User: The target is a DUF4440 domain-containing protein from Demequina.

Target sequence: MDELTLQALEESMWRPETRFDRAYMEAILAPGFLEIGQSGRVWSREDSVGLAPVAIDVHLPLGRLEVVELAPDVAQVRYTSTPEHGSRGAALRSSIWVRTDRWRLQFHQATPTAT

Starting nanobody, numbered sequentially: QVQLVESGGRLVQTGGSLRLSCAASGDTFSIYNMGWFRQAPGKEREFVAAIGWSGGSTYYADSVAGRFTISRDNAKNTVALQMNSLKPEDTAIYYCAADLENAPSARFSYWGQGTQVTVSS

A model of the two together, with the target as the first chain:
């Protein structure tokens, strides 16, 4: 399991040059991708691929990323996202990456922290 | 939660100018990305412009770049869209939107009720 590869892939979801590139997102999101946003809303794959560019509020690099192999081709990535403005609140995040011909993001969930 | 109310939509002639305004209430406005979208009859809602919470980052659809300017006033909790050189194809209901999410889920989650802009030939 290549933790450096999964960290780079997770970070690519936070970089404008990859996050707002439709071709990139079509390739990296698994067919059944689903996410639960920091707001508590659920977003489908189609919702996530066609985003208009917006400012992204996170400190990069993400810092310590916990990567857990759940199965030979399934990894969970866990971390805290820290906004640069601070007042927006940090969130605990979990991503499930699944490898077929390449790693694809199957699921992402954010949980706002209490502080 | 944030509530958004658009204003300023009206009938204007081709080549004219119009300024739309969006007033926000509720949660802290200064931490949201804000945007404008539009929907013409029988068409899907399309992106027009977006502005980051600090006001330093702006984004425009190719069809409006150079003609429209988005701005925000965080002290008044407003965002505005200055529309110049208007064309009939700019006719649409214009919606103000707020992005409460953060990447990778960065997308607009809250929407106003819309204001009608009609550009006559």
């Amino acid at each position: 399991m290549d933790e450096l590869t999964l960290q780079a892939l997770e970070e690519s979801m936070w970089r404008p040059e990859t996050r707002f590139d439709r071709a990139y997102m079509e390739a990296i999101l698994a067919p059944g991708f689903l996410e639960i946003g920091q707001s508590g809303r659920v977003w489908s794959r189609e919702d996530s691929v066609g985003l208009a560019p917006v400012a992204i509020d996170v400190h990069l690099p993400l810092g310590r990323l916990e990567v857990v192999e759940l199965a030979p081709d399934v990894a969970q990535v866990r971390y805290t996202s820290t906004p640069e403005h601070g007042s927006r609140g940090a969130a605990l995040r979990s991503s499930i990456w699944v490898r077929t011909d390449r790693w694809r993001l199957q699921f992402h969930q954010a949980t706002p922290t209490a502080t | 939660q944030v509530q958004l109310v658009e204003s300023g939509g009206r009938l204007v002639q081709t080549g004219g100018s119009l300024r739309l305004s969006c007033a926000a209430s509720g949660d802290t406005f200064s931490i949201y990305n804000m945007g404008w979208f539009r929907q013409a009859p029988g068409k899907e809602r399309e992106f027009v412009a977006a502005i980051g919470w600090s006001g330093g980052s702006t984004y425009y659809a190719d069809s409006v770049a150079g003609r429209f300017t988005i701005s925000r006033d965080n002290a008044k909790n407003t965002v505005a869209l200055q529309m110049n050189s208007l064309k009939p194809e700019d006719t649409a209901i214009y919606y103000c939107a707020a992005d409460l999410e953060n990447a990778p889920s960065a997308r607009f989650s809250y929407w106003g009720q819309g204001t009608q802009v009609t550009v006559s030939s």

Advisor: All structures and binding effects here are computed predictions, not laboratory measurements.

User: Round 1 makes E101M, N102I and P104F in CDR3. Glu101 hydrogen-bonds to target Ser39 and Trp43, Asn102 to target Asp57's backbone, and Pro104 contacts target Met13 and Trp14.

Advisor: The trio is predicted to be harmful, and no reliable pose emerges. Losing polar anchors may contribute.

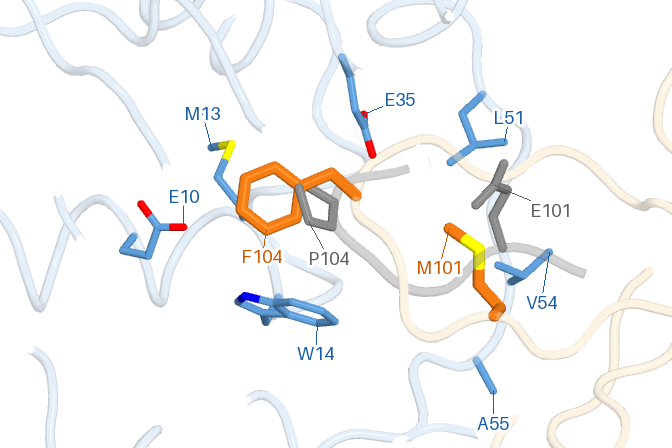
P104F and E101M near target Met13, Trp14 and Glu35, with old side chains gray, new ones orange and target residues blue. The close-ups each come from a single predicted structure, whose polar contacts are dashed; some don't hold up in repeat predictions, and the text doesn't count them.

User: Round 2 tries A103Y. Ala103 rests against target Trp14 and Ile56.

Advisor: It comes out behind in the prediction, with an uncertain pose. Perhaps this version of the loop cannot accommodate the ring.

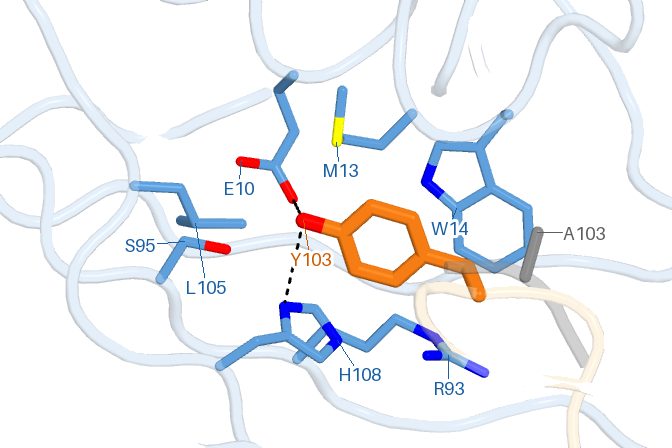
A103Y near target Trp14 and Arg93.

User: Round 3 combines A103Y with P104I and F29D. Pro104 contacts target Met13, Trp14 and His108; Phe29, in CDR1, has no steady partner.

Advisor: This comes out ahead in the prediction and becomes the incumbent. Tyr103 meets target Trp14 and Arg93, Ile104 meets target Met13 and His108, and Asp29 makes a backbone hydrogen bond with target Arg88. Removing the rigid proline may let tyrosine fit, though F29D could also matter.

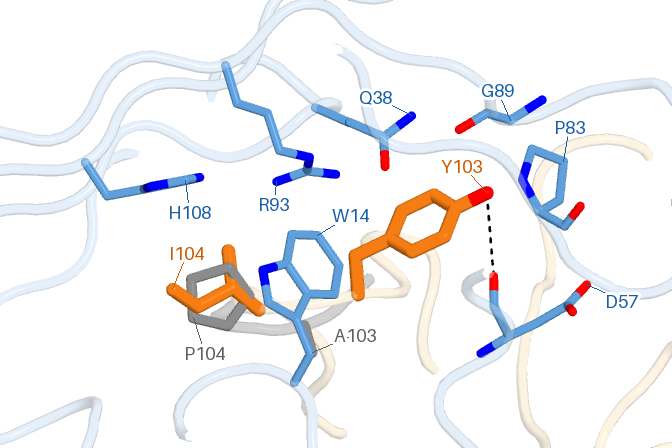
P104I and A103Y near target Trp14, Arg93 and His108.

User: Round 4 brings E101Y, Y103N and F108K. Glu101 bonds to target Gln38 and Ser39, Tyr103 contacts target Trp14, and Phe108 target Val54.

Advisor: The set is predicted to be very harmful. No dependable pose remains, possibly because two aromatic contacts and a polar anchor go together.

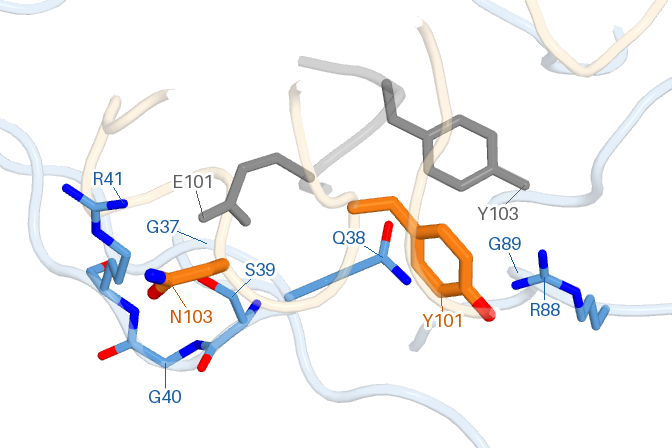
Y103N and E101Y, overlaid on the earlier pose, near target Gln38 and Ser39.

User: Round 5 tests S57T, N102I and S105P. Ser57, in CDR2, grazes target Ala55, Asn102 grazes target Gln38, and Ser105 hydrogen-bonds to target Glu35.

Advisor: The prediction puts it far behind, without a trustworthy pose. Proline lacks serine's hydroxyl and backbone NH, so lost bonds to Glu35 are one plausible cause.

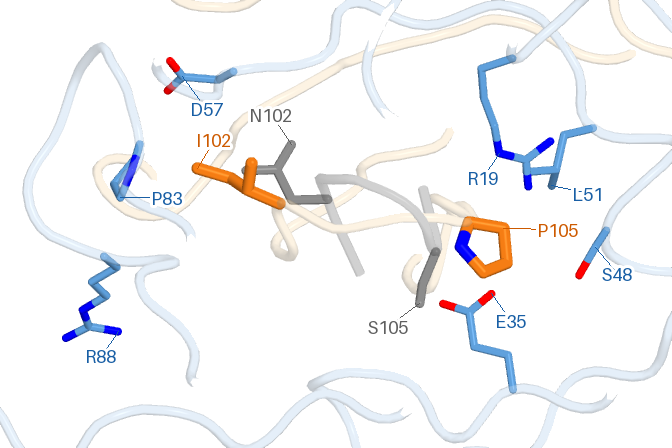
N102I and S105P near target Glu35, Ser48 and Asp57.

User: Round 6 makes T28I, D99T and S109D. Thr28 and Asp99 lack steady partners; Ser109 bonds to target Arg41 and touches target Trp43.

Advisor: These are predicted to be very helpful and are carried forward. Asp109 forms a salt bridge with Arg41, while Thr99 still has no steady contact. Target Arg88 gains a backbone bond with Ile28 and a salt bridge with Asp29. Charge pairing probably helps, but no edit is isolated.

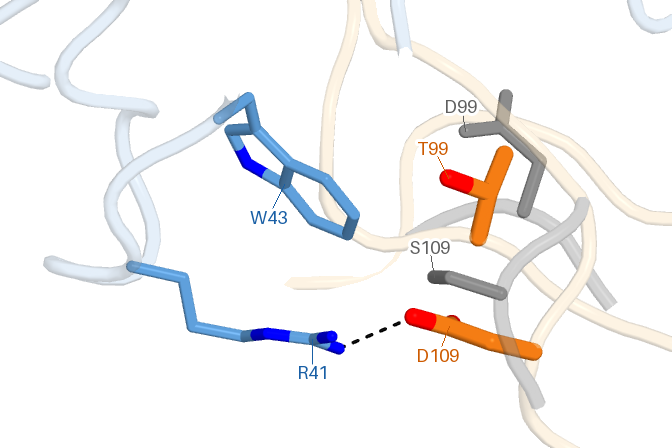
S109D and D99T near target Arg41 and Trp43.

User: Round 7 tries Y103T. Tyr103 now hydrogen-bonds to target Glu10 and nestles among target Met13, Trp14, Glu35, Leu105 and His108.

Advisor: The edit is predicted to be harmful. Threonine manages only Glu35 contact and a backbone bond with target Arg19, and is probably too short to fill the pocket.

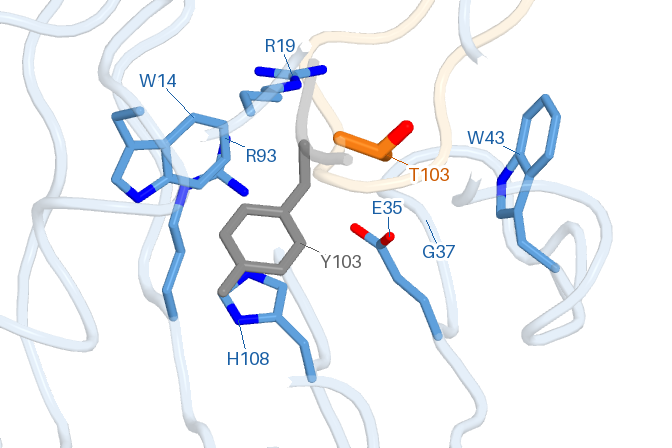
Y103T near target Trp14, Arg19 and Glu35.

User: Round 8 combines G52R, E101Y and Y103N. Gly52, in CDR2, skims target Ala55 and Asp57, Glu101 bonds to target Ser39 and Trp43, and Tyr103 occupies its pocket.

Advisor: It comes out far behind in the prediction, and the pose shifts. Arg52 pairs with Asp57, but Tyr101 loses the glutamate's hydrogen bonds and Asn103 only brushes the target. Those losses likely outweigh the salt bridge.

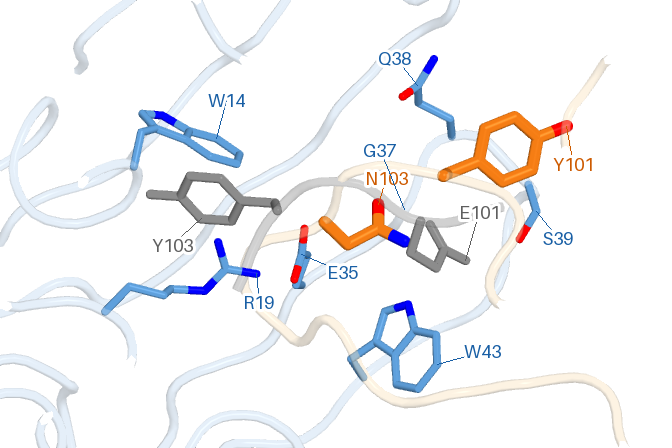
Y103N and E101Y near target Trp14, Gln38 and Ser39.

User: Round 9 has G52D, E101A and N102D. Gly52 and Glu101 sit as before; Asn102 bonds to target Gln38 and Arg93.

Advisor: This falls behind in the prediction. Asp102 takes over bonds to target Gln38 and Ser39, while Ala101 only touches target Trp43. Asp52 lies near target Asp57, where repulsion may contribute.

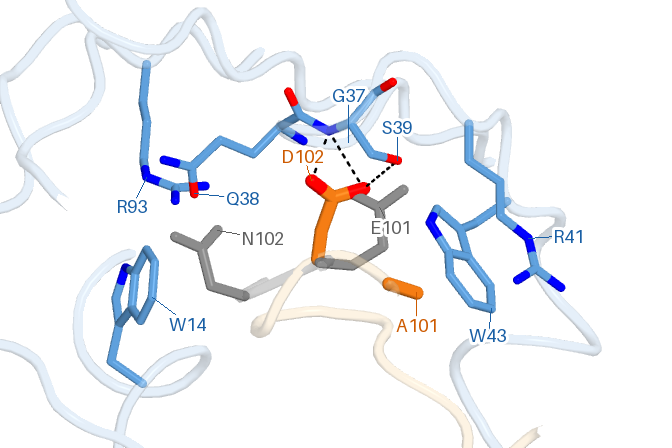
N102D and E101A near target Gln38, Ser39 and Trp43.

User: Round 10 makes Y59H, Y103H and R107M. Tyr59 covers target Pro53 through Ala55, Tyr103 reaches target Glu10, and Arg107 contacts target Trp43 and Asp47.

Advisor: Together they are predicted to be very harmful. His59 and Met107 retain most neighbours, but His103 contacts only target Trp14 and Arg93. An underfilled pocket is a likely factor.

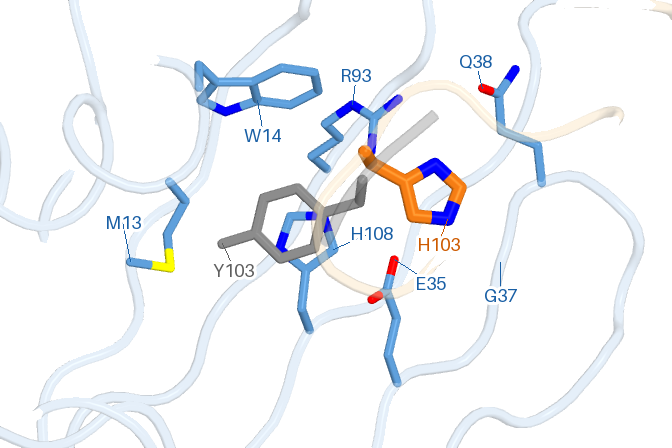
Y103H near target Trp14 and Arg93.

User: Round 11 tests G52R, S57D and Y103Q. Gly52 skims target Asp57, binder Ser57 touches it and bonds to target Ile56's backbone, and Tyr103 fills its pocket.

Advisor: The prediction leaves it far behind, with no credible pose. Losing the ring and putting an acid beside target Asp57 could both hurt.

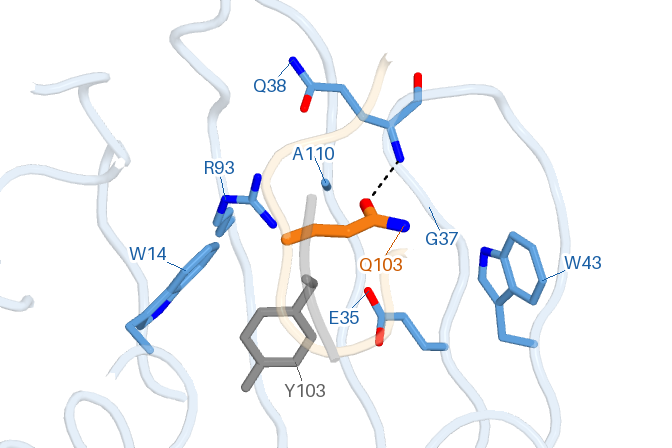
Y103Q near target Trp14, Glu35 and Arg93.

User: Round 12 tries I104T. Ile104 lies against target Met13, Arg19, Met25, Leu29, Phe33 and Ser48.

Advisor: It is predicted to be harmful. Threonine hydrogen-bonds to target Glu35 and Ser48 but loses contact with Leu29 and Phe33. Polar bonds apparently cannot replace packing in this mostly hydrophobic patch.

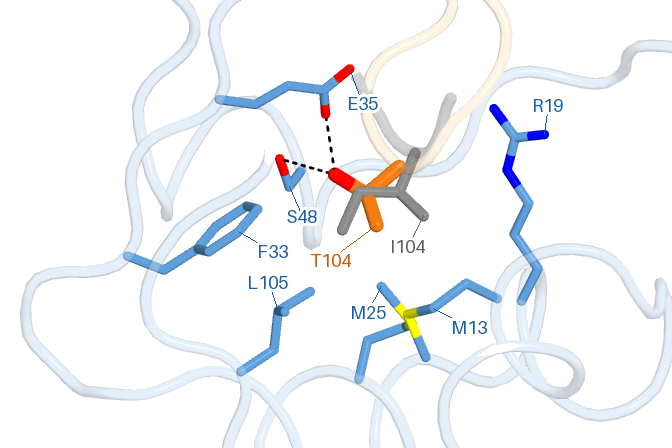
I104T near target Met13, Met25, Phe33 and Glu35.

User: Round 13 is Y103S, replacing the ring that contacts target Glu10, Trp14 and His108.

Advisor: Serine comes out behind in the prediction. It touches target Trp43 and makes a backbone bond with target Arg19, but misses the pocket, suggesting that a hydroxyl needs the ring's reach.

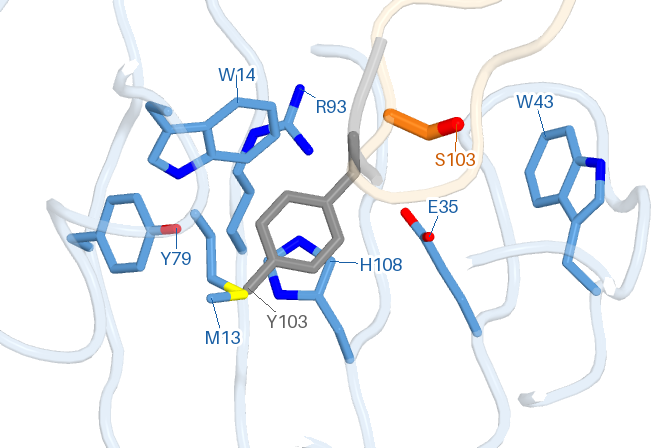
Y103S near target Trp14, Trp43 and His108.

User: Round 14 makes G52S. Gly52 only skims target Ala55 and Asp57.

Advisor: This is predicted to be very helpful and joins the incumbent. Ser52 rests against Asp57, and binder Tyr32 trades its bond there for contact with target Gln38. Serine may fill a gap or steady CDR2, though the contacts hardly explain so large a gain.

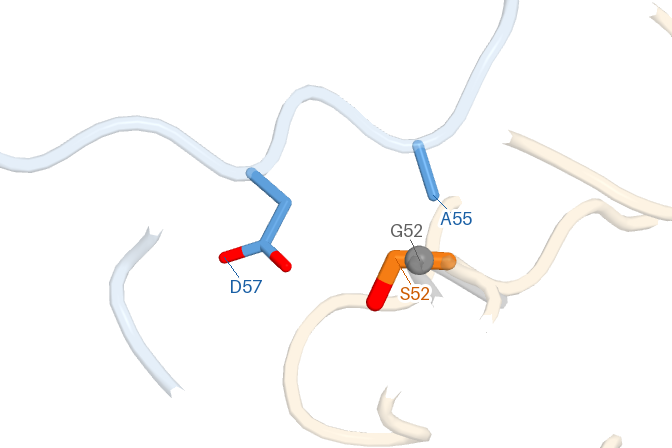
G52S near target Ala55 and Asp57.

User: Round 15 brings Y103D, S105Q and R107F. Tyr103 fills its pocket, Ser105 bonds to target Glu35 and Ser48, and Arg107 contacts target Trp43 and Leu51.

Advisor: The variant lands far behind in the prediction. Asp103 pairs with target Arg93 but abandons the pocket and sits near the like-charged Glu35. Gln105 loses the Glu35 bonds, and Phe107 contacts target Arg41 and Trp43. The first two changes seem the likelier costs.

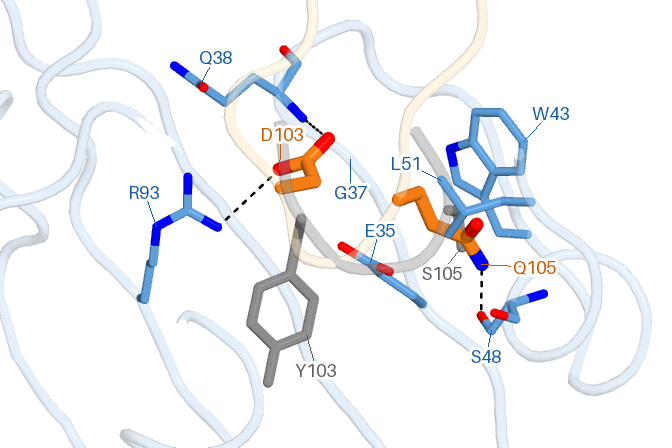
Y103D and S105Q near target Glu35, Ser48 and Arg93.

User: Round 16 edits CDR1 with S30R, Y32D and M34V. Ser30 grazes target Arg88, Tyr32 contacts target Gln38, Arg88 and Gly89, and Met34 has no steady partner.

Advisor: The set comes out ahead in the prediction and is kept. Arg30 bonds to target Ser39's backbone, Asp32 just brushes Gln38, and Val34 has no steady contact. Binder Leu100 also engages Gln38 and Ser39, which may offset Asp29's lost salt bridge with Arg88.

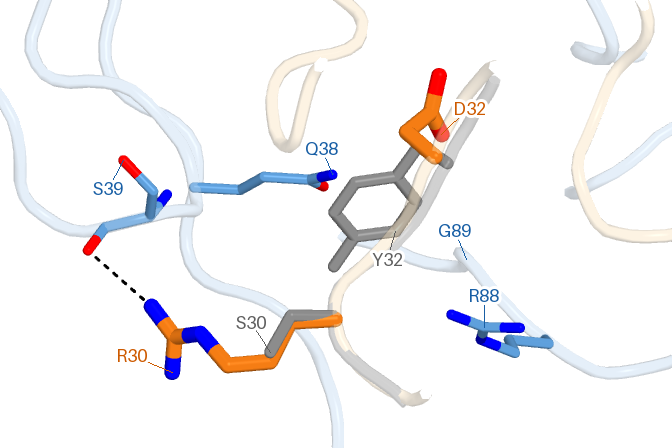
Y32D and S30R near target Gln38, Ser39 and Arg88.

User: Round 17 tries R107W. Arg107 contacts target Trp43 and Leu51, pairs with target Asp47 and lies near target Arg41.

Advisor: Tryptophan is predicted to be harmful. It keeps the packing and bonds to Asp47's backbone, but the salt bridge goes, which probably matters more than relieving repulsion from Arg41.

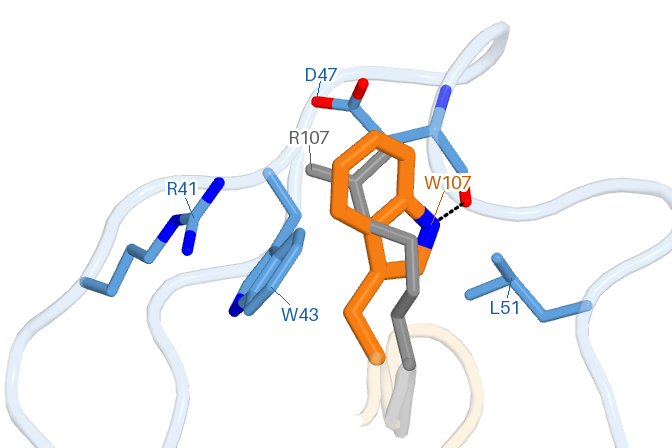
R107W near target Trp43, Asp47 and Leu51.

User: Round 18 makes D29L, D32Y and Y103S. Asp29 has a backbone bond with target Arg88, Asp32 brushes target Gln38, and Tyr103 fills its pocket.

Advisor: It comes out far behind in the prediction. Leu29 keeps the backbone bond and Tyr32 reaches target Asp57, but Ser103 retains only a backbone bond with target Arg19. Binder Arg30 also releases target Ser39, so CDR1 may add to the cost of emptying the pocket.

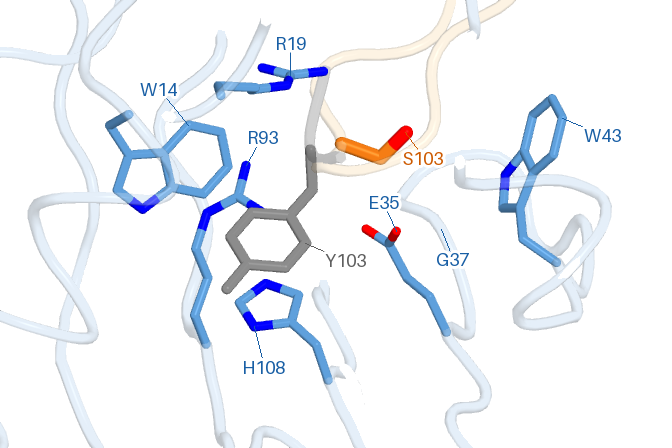
Y103S near target Trp14, Arg19 and His108.

User: Which design is best overall, and what does this target want?

Advisor: The round 16 incumbent comes out far ahead of the start in the prediction, with a confidently modelled interface. It carries T28I, F29D, S30R, Y32D, M34V, G52S, D99T, A103Y, P104I and S109D.

Final sequence: QVQLVESGGRLVQTGGSLRLSCAASGDIDRIDNVGWFRQAPGKEREFVAAISWSGGSTYYADSVAGRFTISRDNAKNTVALQMNSLKPEDTAIYYCAATLENYISARFDYWGQGTQVTVSS

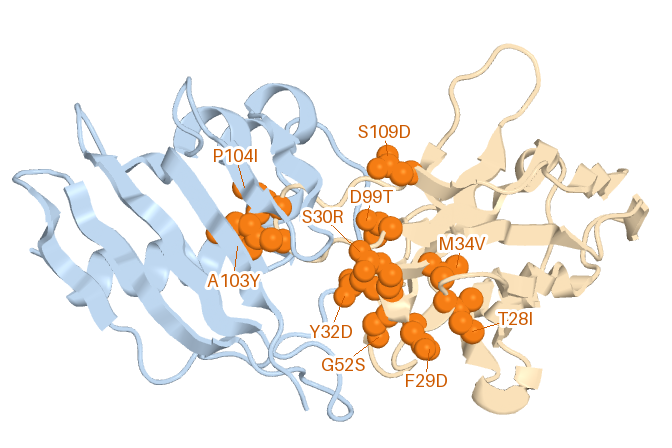
The final complex, target pale blue and binder pale orange, with side chains that differ from the start as orange spheres.

The predictions favor an interface centred on CDR3: tyrosine at 103 reaching past target Trp14 to Glu10, paired with hydrophobic isoleucine at 104 against target Met25, Leu29 and Phe33. Arginine at 107 suits target Asp47, and small, neutral serine at CDR2 position 52 suits target Asp57.

Support is less direct, coming from combined edits, for Glu101 bonding to target Ser39 and Trp43, Ser105 to target Glu35, Asp109 to target Arg41, and Arg30 to target Ser39.

The predictions argue against shrinking Tyr103, making position 104 polar or swapping Arg107 for an aromatic, and more tentatively against charges at 52 or proline at 105.